Client: Which surface does my nanobody cover on this alphaproteobacterial protein with an HNH endonuclease signature motif?

Target: MAKLTYAQVSEVLKLAPETGRLFWRKRPTHLCKDEHQAKVWNSLYAGKEALYSINSAGYRTGCIFRSQQLAHRVVWLLHSGEWPTHNIDHINGIRTDNRIANLRAVTKAENLRNRALSSKNTSGVMGVHWSAKDERWIAAIIHDGRYIHLGSFVAFDDAVAARKGGEREYGFHPNHGRPA

Starting nanobody: QVQLQESGGGLVQAGGSLTLSCAVSGLISSIYSMGWFRQAPGKEREFVAAIVVKTGMTYYTDSVKGRFTISRDNAKNTVFLQMNSLKPEDTAVYYCAARTRIRGLNVRTGYNFDYWGQGTQVTVSS

The predicted pose of the binder on its target:
Amino acid sequence: MAKLTYAQVSEVLKLAPETGRLFWRKRPTHLCKDEHQAKVWNSLYAGKEALYSINSAGYRTGCIFRSQQLAHRVVWLLHSGEWPTHNIDHINGIRTDNRIANLRAVTKAENLRNRALSSKNTSGVMGVHWSAKDERWIAAIIHDGRYIHLGSFVAFDDAVAARKGGEREYGFHPNHGRPA
Amino acid sequence: QVQLQESGGGLVQAGGSLTLSCAVSGLISSIYSMGWFRQAPGKEREFVAAIVVKTGMTYYTDSVKGRFTISRDNAKNTVFLQMNSLKPEDTAVYYCAARTRIRGLNVRTGYNFDYWGQGTQVTVSS
Repeated sequence: MAKLTYAQVSEVLKLAPETGRLFWRKRPTHLCKDEHQAKVWNSLYAGKEALYSINSAGYRTGCIFRSQQLAHRVVWLLHSGEWPTHNIDHINGIRTDNRIANLRAVTKAENLRNRALSSKNTSGVMGVHWSAKDERWIAAIIHDGRYIHLGSFVAFDDAVAARKGGEREYGFHPNHGRPA
Repeated sequence: QVQLQESGGGLVQAGGSLTLSCAVSGLISSIYSMGWFRQAPGKEREFVAAIVVKTGMTYYTDSVKGRFTISRDNAKNTVFLQMNSLKPEDTAVYYCAARTRIRGLNVRTGYNFDYWGQGTQVTVSS
């Protein structure tokens, strides 16, 4: 399964860098089965937004030539000319905001710290996770390397509020694996 | 190491045009992107325009969109800033900058640029 190249992707997708949105170009016939398939495909998709689905982790995703791709990685490719060699971080923490100003490479050290913090996070909100056993939302924060339980809540929004309160109390920087 | 030398600055009347050039030498193959920044007296240096060498993608600050064009020649050793419809507010020292490492995609911040020219003065009279 060959990795898609910049040339292949740039031929079929256009990047709008100020919004970070990706759009299908009119597809030439040589990239389709035949002229009929090209006409049908272009009628349906040319000029339309691509890679706009949101996966379970909150990232934009979609397929290019049957290869599933993360939109922020494709933005990196179309902007820089090369696939990213590290994970990409969203500076403002909004995983669907793929403006080039909002994307940076995460170092191996930062990536390891981020994985430790998010290993049990299923909610998409840092420090808030669902406990299926307790049927409650758990809010927590790490301060000086120690886990601090901020509470458990029936309502998700209450757990998020508790987390935000903990961030203010302990001076937490949300970018311990994500820049602000 | 990369060296940058700007040229093309000068005095021009409002509504006029100038083309700035930035000659690039040294380890040119390491350059990821090139940019133009400007600094007016008493103000912080601000982003004007950038181009990604490999893709040709271009970026502009809002106040110059439609008036300024960043480009590079076919030999790719010279970067240009075509400045049209110049205004007195465009008066500044203009700096060419080069970026050789991709730590983030933000081309608008001078922090991401590793090499700088010495600057060329552009003065737009009313």

Consultant: Mainly the target's helix carrying Trp76, His79 and Ser80, with Leu15, Pro17, Glu82 and the stretch from Ile100 to Ala105. The binder's CDR2 and CDR3 loops make most of the contacts. Numbering is sequential along each chain, without an antibody scheme. Every structure and binding verdict here is computed, not measured. Each candidate carries binder substitutions and is compared with the reference, the best design so far.

Client: Is tyrosine 59 to methionine in CDR2 an upgrade? The tyrosine lies against target Pro17, His79 and Ile100 and hydrogen-bonds to His79.

Consultant: No, a predicted downgrade, with no reliable placement on the target. Methionine lacks both the flat ring and the hydroxyl, which probably help hold His79.

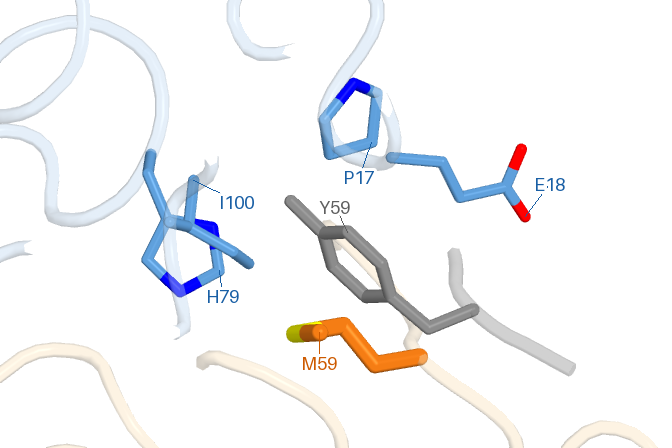
Tyrosine 59 to methionine near Pro17, His79 and Ile100, with the old side chain gray, the new orange and target residues blue. Here and below, any dashes link polar atoms that lie close in one sampled model; the text goes by what most predictions agree on, which may be fewer bonds.

Client: Do methionine 57 to phenylalanine and arginine 103 to lysine strengthen or weaken binding? Met57 touches target Leu15 and Pro17; Arg103, in CDR3, hydrogen-bonds backbone to backbone with target Ala105.

Consultant: They are predicted to strengthen it, and this becomes the reference. Lysine keeps the backbone bond, while phenylalanine keeps both contacts and adds His79. The ring may cover this nonpolar patch better, though neither substitution is assessed alone.

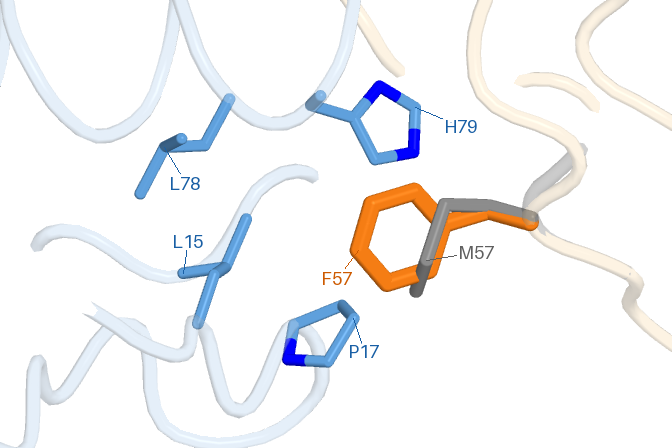
Methionine 57 to phenylalanine beside target Leu15, Pro17 and His79.

Client: How do tyrosine 32 to asparagine and lysine 54 to glycine affect recognition? Tyr32, in CDR1, hydrogen-bonds to target His79 and touches Ser80; Lys54 meets Gly81 and forms a salt bridge with Glu82.

Consultant: Predicted recognition suffers badly, and no dependable binding arrangement emerges. Shrinking both side chains may leave this edge unsupported, but their effects can't be separated.

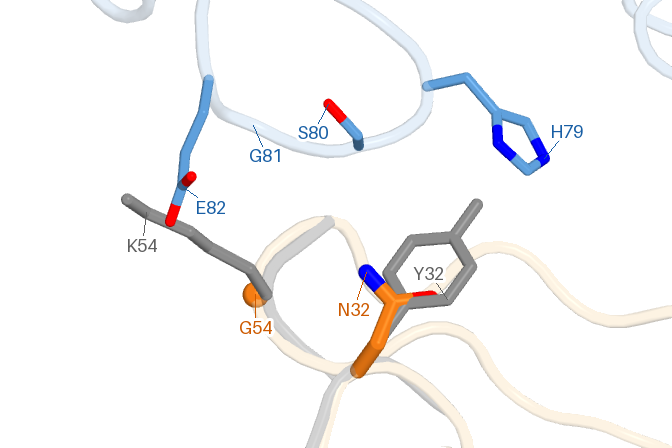
Lysine 54 to glycine and tyrosine 32 to asparagine near target His79 through Glu82.

Client: Is tyrosine 111 to tryptophan likely to hurt the interaction? That CDR3 tyrosine has no consistent target contact.

Consultant: Yes, it is predicted to hurt severely. Tryptophan makes no consistent contact either, yet the binder shifts. Contacts don't explain this; the larger ring may disturb the loop's shape.

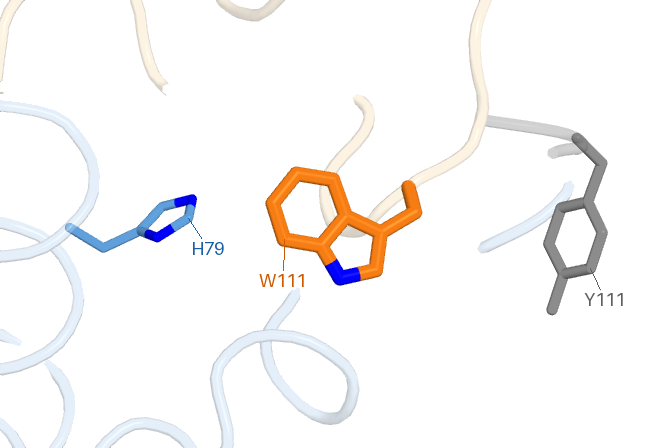
Tyrosine 111 to tryptophan, with target His79.

Client: Do leucine 105 to tyrosine and tyrosine 111 to asparagine weaken or strengthen association? Leu105 nestles among target Trp76, His79, Ile100 and Leu103, pairing backbones with Leu103; Tyr111 has no regular partner.

Consultant: They greatly weaken predicted association, leaving no convincing placement. Tyrosine may be too bulky for that hydrophobic pocket, and losing the ring at 111 could also contribute.

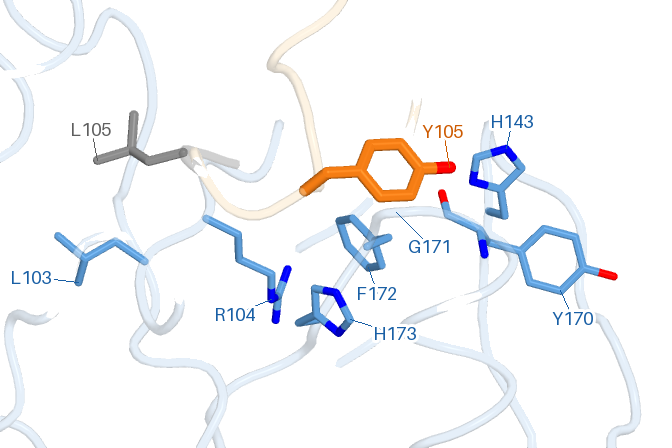
Leucine 105 to tyrosine overlaid on the reference's pose, near target Leu103, Arg104 and Phe172.

Client: Would you keep or drop leucine 105 to methionine, in that same pocket by target Trp76?

Consultant: Drop it; predicted binding suffers. Methionine retains the same partners and backbone bond, so contacts alone don't explain the loss. Branched leucine may fit more snugly than a flexible, unbranched chain.

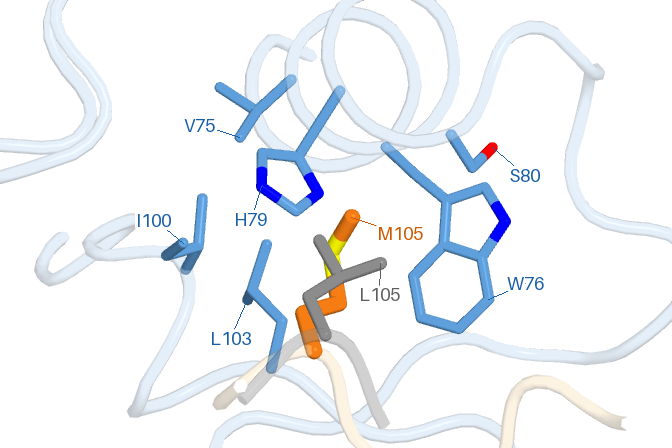
Leucine 105 to methionine among target Trp76, His79, Ile100 and Leu103.

Client: Is phenylalanine 57 to serine with leucine 105 to phenylalanine an upgrade? Phe57 covers target Leu15, Pro17 and His79, while Leu105 fills its pocket.

Consultant: No, a large predicted downgrade. The binder docks differently, with Ser57 hydrogen-bonding to target Glu35 and Phe105 against Leu4, Gln8, Leu31 and Phe65. Stripping one hydrophobic contact while enlarging another probably spoils the original fit.

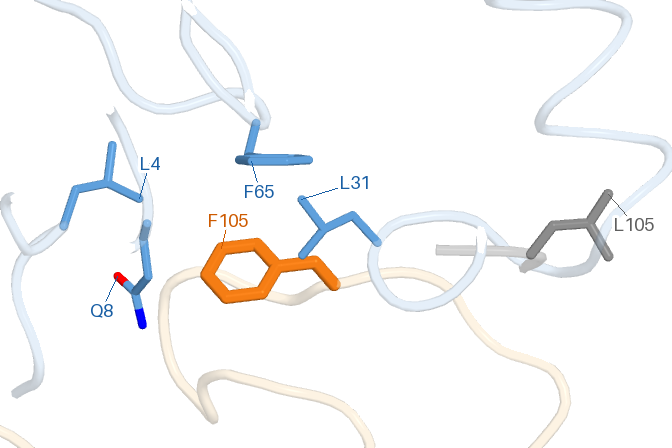
Leucine 105 to phenylalanine with target Leu4, Gln8, Leu31 and Phe65.

Client: Do isoleucine 102 to leucine and threonine 109 to asparagine, both in CDR3, strengthen or weaken binding? Ile102 rests on target Trp76; Thr109 has no lasting contact.

Consultant: They are predicted to strengthen it, giving a new reference. Leu102 still meets Trp76, Asn109 has no steady partner, and binder Tyr32 loses its contacts with His79 and Ser80. Leucine's branching might suit the tryptophan ring better, but the contacts don't account for the gain.

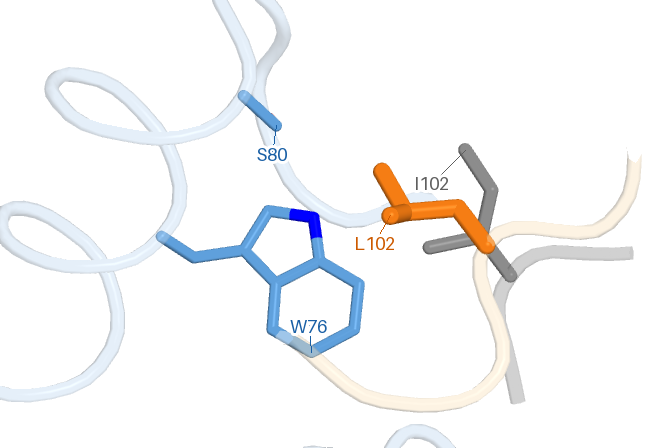
Isoleucine 102 to leucine beside target Trp76 and Ser80.

Client: What does leucine 105 to tyrosine alone do to recognition? The leucine still sits among target Trp76, His79, Ile100 and Leu103.

Consultant: Predicted recognition suffers greatly. The binder shifts, and tyrosine only grazes target Leu103 and Arg104. Binder Lys54 picks up Gly81, but Lys103 loses its backbone bond to Ala105. The pocket apparently cannot accommodate this ring.

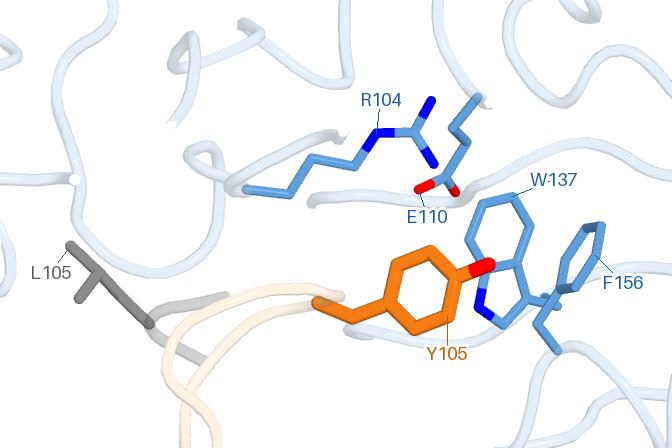
Leucine 105 to tyrosine with target Arg104, Glu110, Trp137 and Phe156.

Client: Are leucine 102 to methionine and arginine 108 to phenylalanine likely to hurt? Leu102 touches target Trp76; Arg108, also in CDR3, forms a salt bridge with Glu18.

Consultant: Yes, they likely hurt the modelled interaction. Met102 keeps Trp76, Phe108 lies against target Ile100 and Ala101, and binder Leu105 gains Val75. That packing may not repay the lost charge pair, though methionine could share the blame.

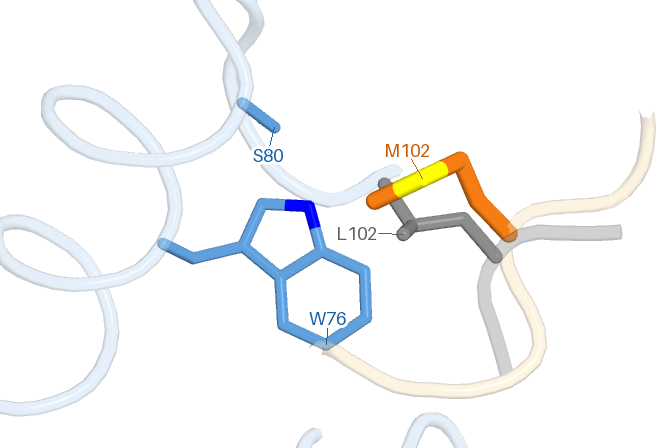
Leucine 102 to methionine beside target Trp76 and Ser80.

Client: Do tyrosine 32 to histidine and asparagine 106 to serine weaken or strengthen association? Tyr32 now just brushes target Glu82; Asn106 touches Ala101.

Consultant: Neither, by prediction, so the reference stands. His32 also brushes Glu82. Ser106 keeps Ala101 and hydrogen-bonds to target Glu135, which binder Arg108 and Asn109 also engage. Such polar contacts may do little more than replace bonds to water.

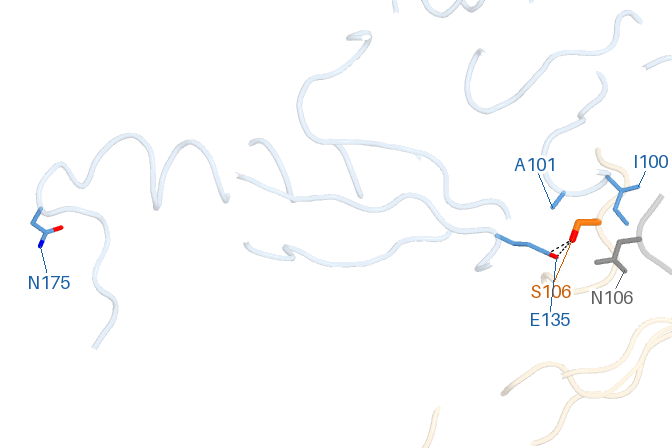
Asparagine 106 to serine near target Ile100, Ala101 and Glu135.

Client: Would you keep or drop lysine 54 to threonine with leucine 105 to methionine? Lys54 pairs with target Glu82; Leu105 occupies the pocket by Trp76.

Consultant: Drop them; predicted binding suffers badly, with no trustworthy placement. Methionine alone was already unfavorable in an earlier reference, and removing the lysine's charge and reach may compound that.

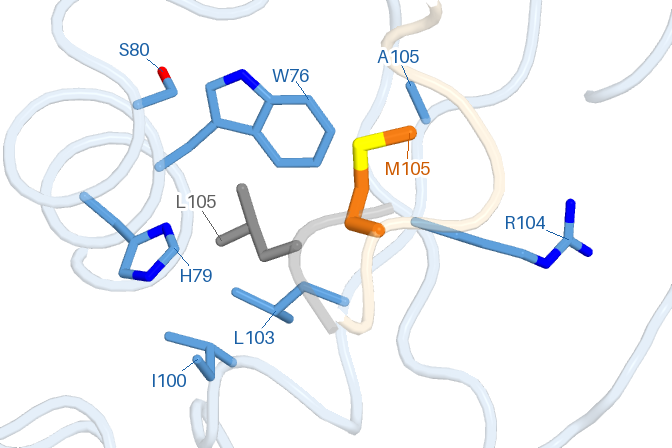
Leucine 105 to methionine overlaid on the reference's pose, near target Trp76, His79 and Leu103.

Client: Is aspartate 114 to asparagine an upgrade? This CDR3 residue has no persistent target contact.

Consultant: No, more of a predicted sidegrade, so it isn't adopted. The binder shifts, but asparagine finds no steady partner either, suggesting that this charge matters little.

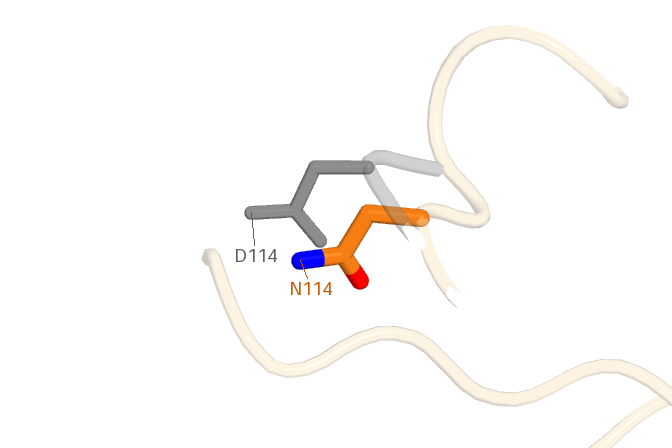
Aspartate 114 to asparagine, with no target residue close enough to draw.

Client: Do lysine 54 to arginine and leucine 102 to phenylalanine strengthen or weaken binding? Lys54 bridges to target Glu82, and Leu102 leans on Trp76.

Consultant: They are predicted to weaken it. Arginine preserves the salt bridge, and phenylalanine touches Ser80 as well as Trp76. No lost contact explains this; either larger side chain might crowd the helix end.

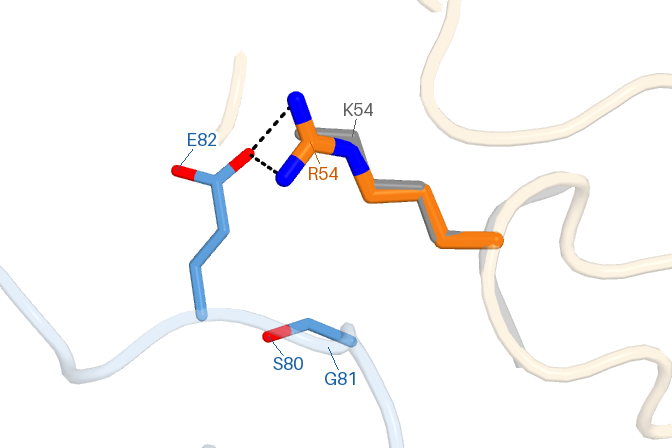
Lysine 54 to arginine near target Ser80, Gly81 and Glu82.

Client: How does threonine 55 to serine affect recognition? This CDR2 threonine touches target Tyr6, His79 and Ser80 and hydrogen-bonds to the His79 backbone.

Consultant: Predicted recognition looks essentially the same, so threonine stays. Serine keeps the hydrogen bond but packs only against His79. Binder Lys54 gains Tyr6 and Gly81 while losing its Glu82 salt bridge. The hydroxyl seems to matter more than the methyl.

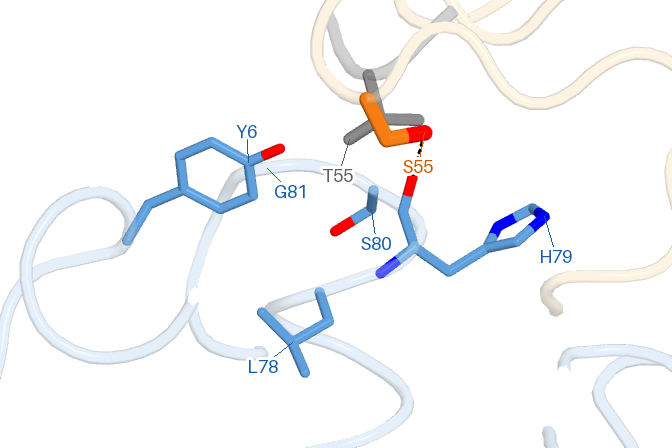
Threonine 55 to serine near target Tyr6, His79 and Ser80.

Client: Is tyrosine 32 to asparagine alone likely to hurt? The tyrosine hardly reaches target Glu82.

Consultant: No, it is predicted to help, and becomes the reference. Asn32 hydrogen-bonds to the target's Ser80 backbone, and binder Leu102 gains contact with Glu82. A short amide probably suits the exposed backbone at the helix end. Its earlier setback came alongside glycine at 54, while Tyr32 still had a hydrogen bond to lose.

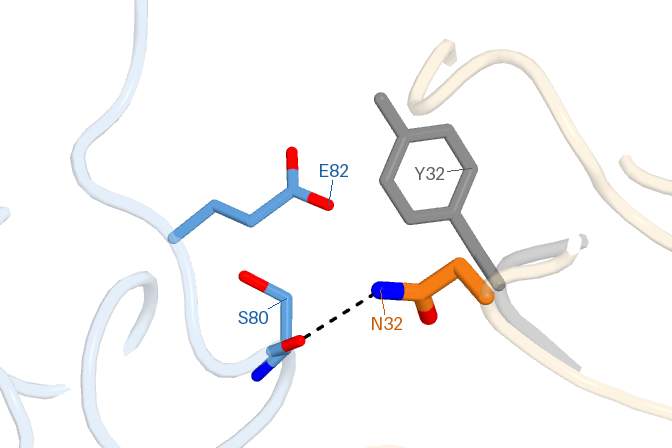
Tyrosine 32 to asparagine beside target Ser80 and Glu82.

Client: Does threonine 58 to isoleucine weaken or strengthen association? This CDR2 threonine has no stable target contact.

Consultant: It strengthens predicted association and is carried forward. Isoleucine has no stable contact either, so the interface offers no direct explanation. It may steady the strand between binder Phe57 and Tyr59.

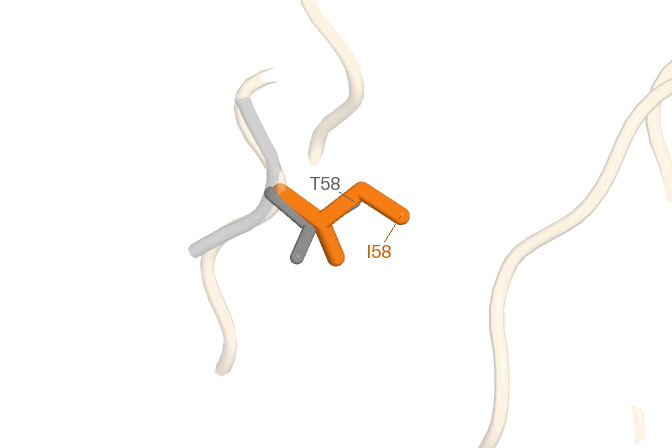
Threonine 58 to isoleucine, with no target residue close enough to draw.

Client: Would you keep or drop phenylalanine 57 to methionine with lysine 103 to arginine? Phe57 covers target Leu15, Pro17 and His79; Lys103 pairs backbones with Ala105.

Consultant: Drop them; predicted binding suffers. Arginine keeps the backbone bond, but methionine loses His79. Elsewhere, binder Val52 gains Ser80, Arg99 and the Leu105 backbone hydrogen-bond to His79, and Leu105 loses Val75. This reversal again suggests that the ring is useful, without isolating it.

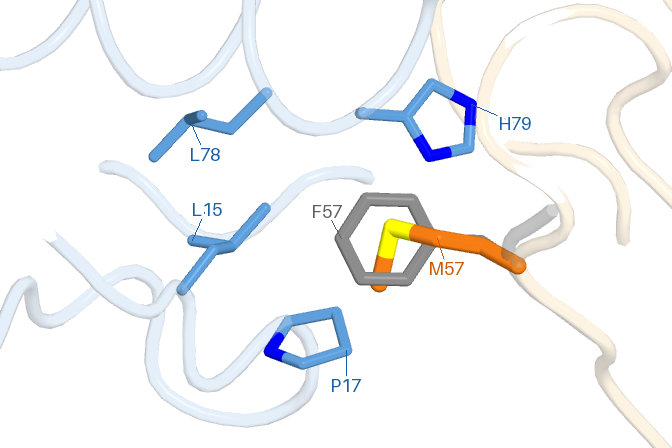
Phenylalanine 57 to methionine near target Leu15, Pro17 and His79.

Client: Which design is best overall?

Consultant: The reference carrying Asn32, Phe57, Ile58, Leu102, Lys103 and Asn109. It is predicted to bind far better than the start, with a confidently modelled interface.

Final nanobody: QVQLQESGGGLVQAGGSLTLSCAVSGLISSINSMGWFRQAPGKEREFVAAIVVKTGFIYYTDSVKGRFTISRDNAKNTVFLQMNSLKPEDTAVYYCAARTRLKGLNVRNGYNFDYWGQGTQVTVSS

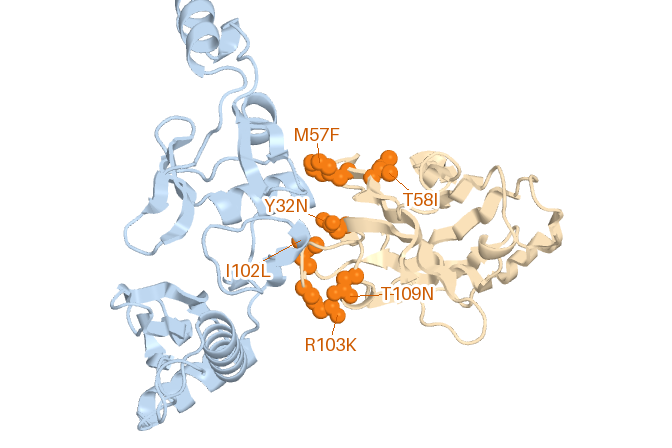
The final complex, with the target pale blue, the binder pale orange and side chains differing from the start as orange spheres.

Client: What does this target want from a binder?

Consultant: The predictions favor leucine at binder position 105, among target Val75, Trp76, His79, Ile100 and Leu103, with backbone bonds from positions 103 and 105 securing CDR3. Around target His79, they favor tyrosine at 59, a small hydroxyl-bearing residue at 55 and the packing of Val52. Asparagine suits 32, bonding to Ser80 and Glu82, and isoleucine helps at 58, apparently indirectly. Phe57 over Leu15 and Pro17, Leu102 against Trp76 and Arg108 opposite Glu18 are also favored, though only on evidence from paired substitutions.

They disfavor aromatics or methionine at 105, methionine at 59 and tryptophan at 111. Every candidate replacing Lys54 also fares worse, although never with that substitution alone. Extra contacts by themselves are no guarantee of better predicted binding.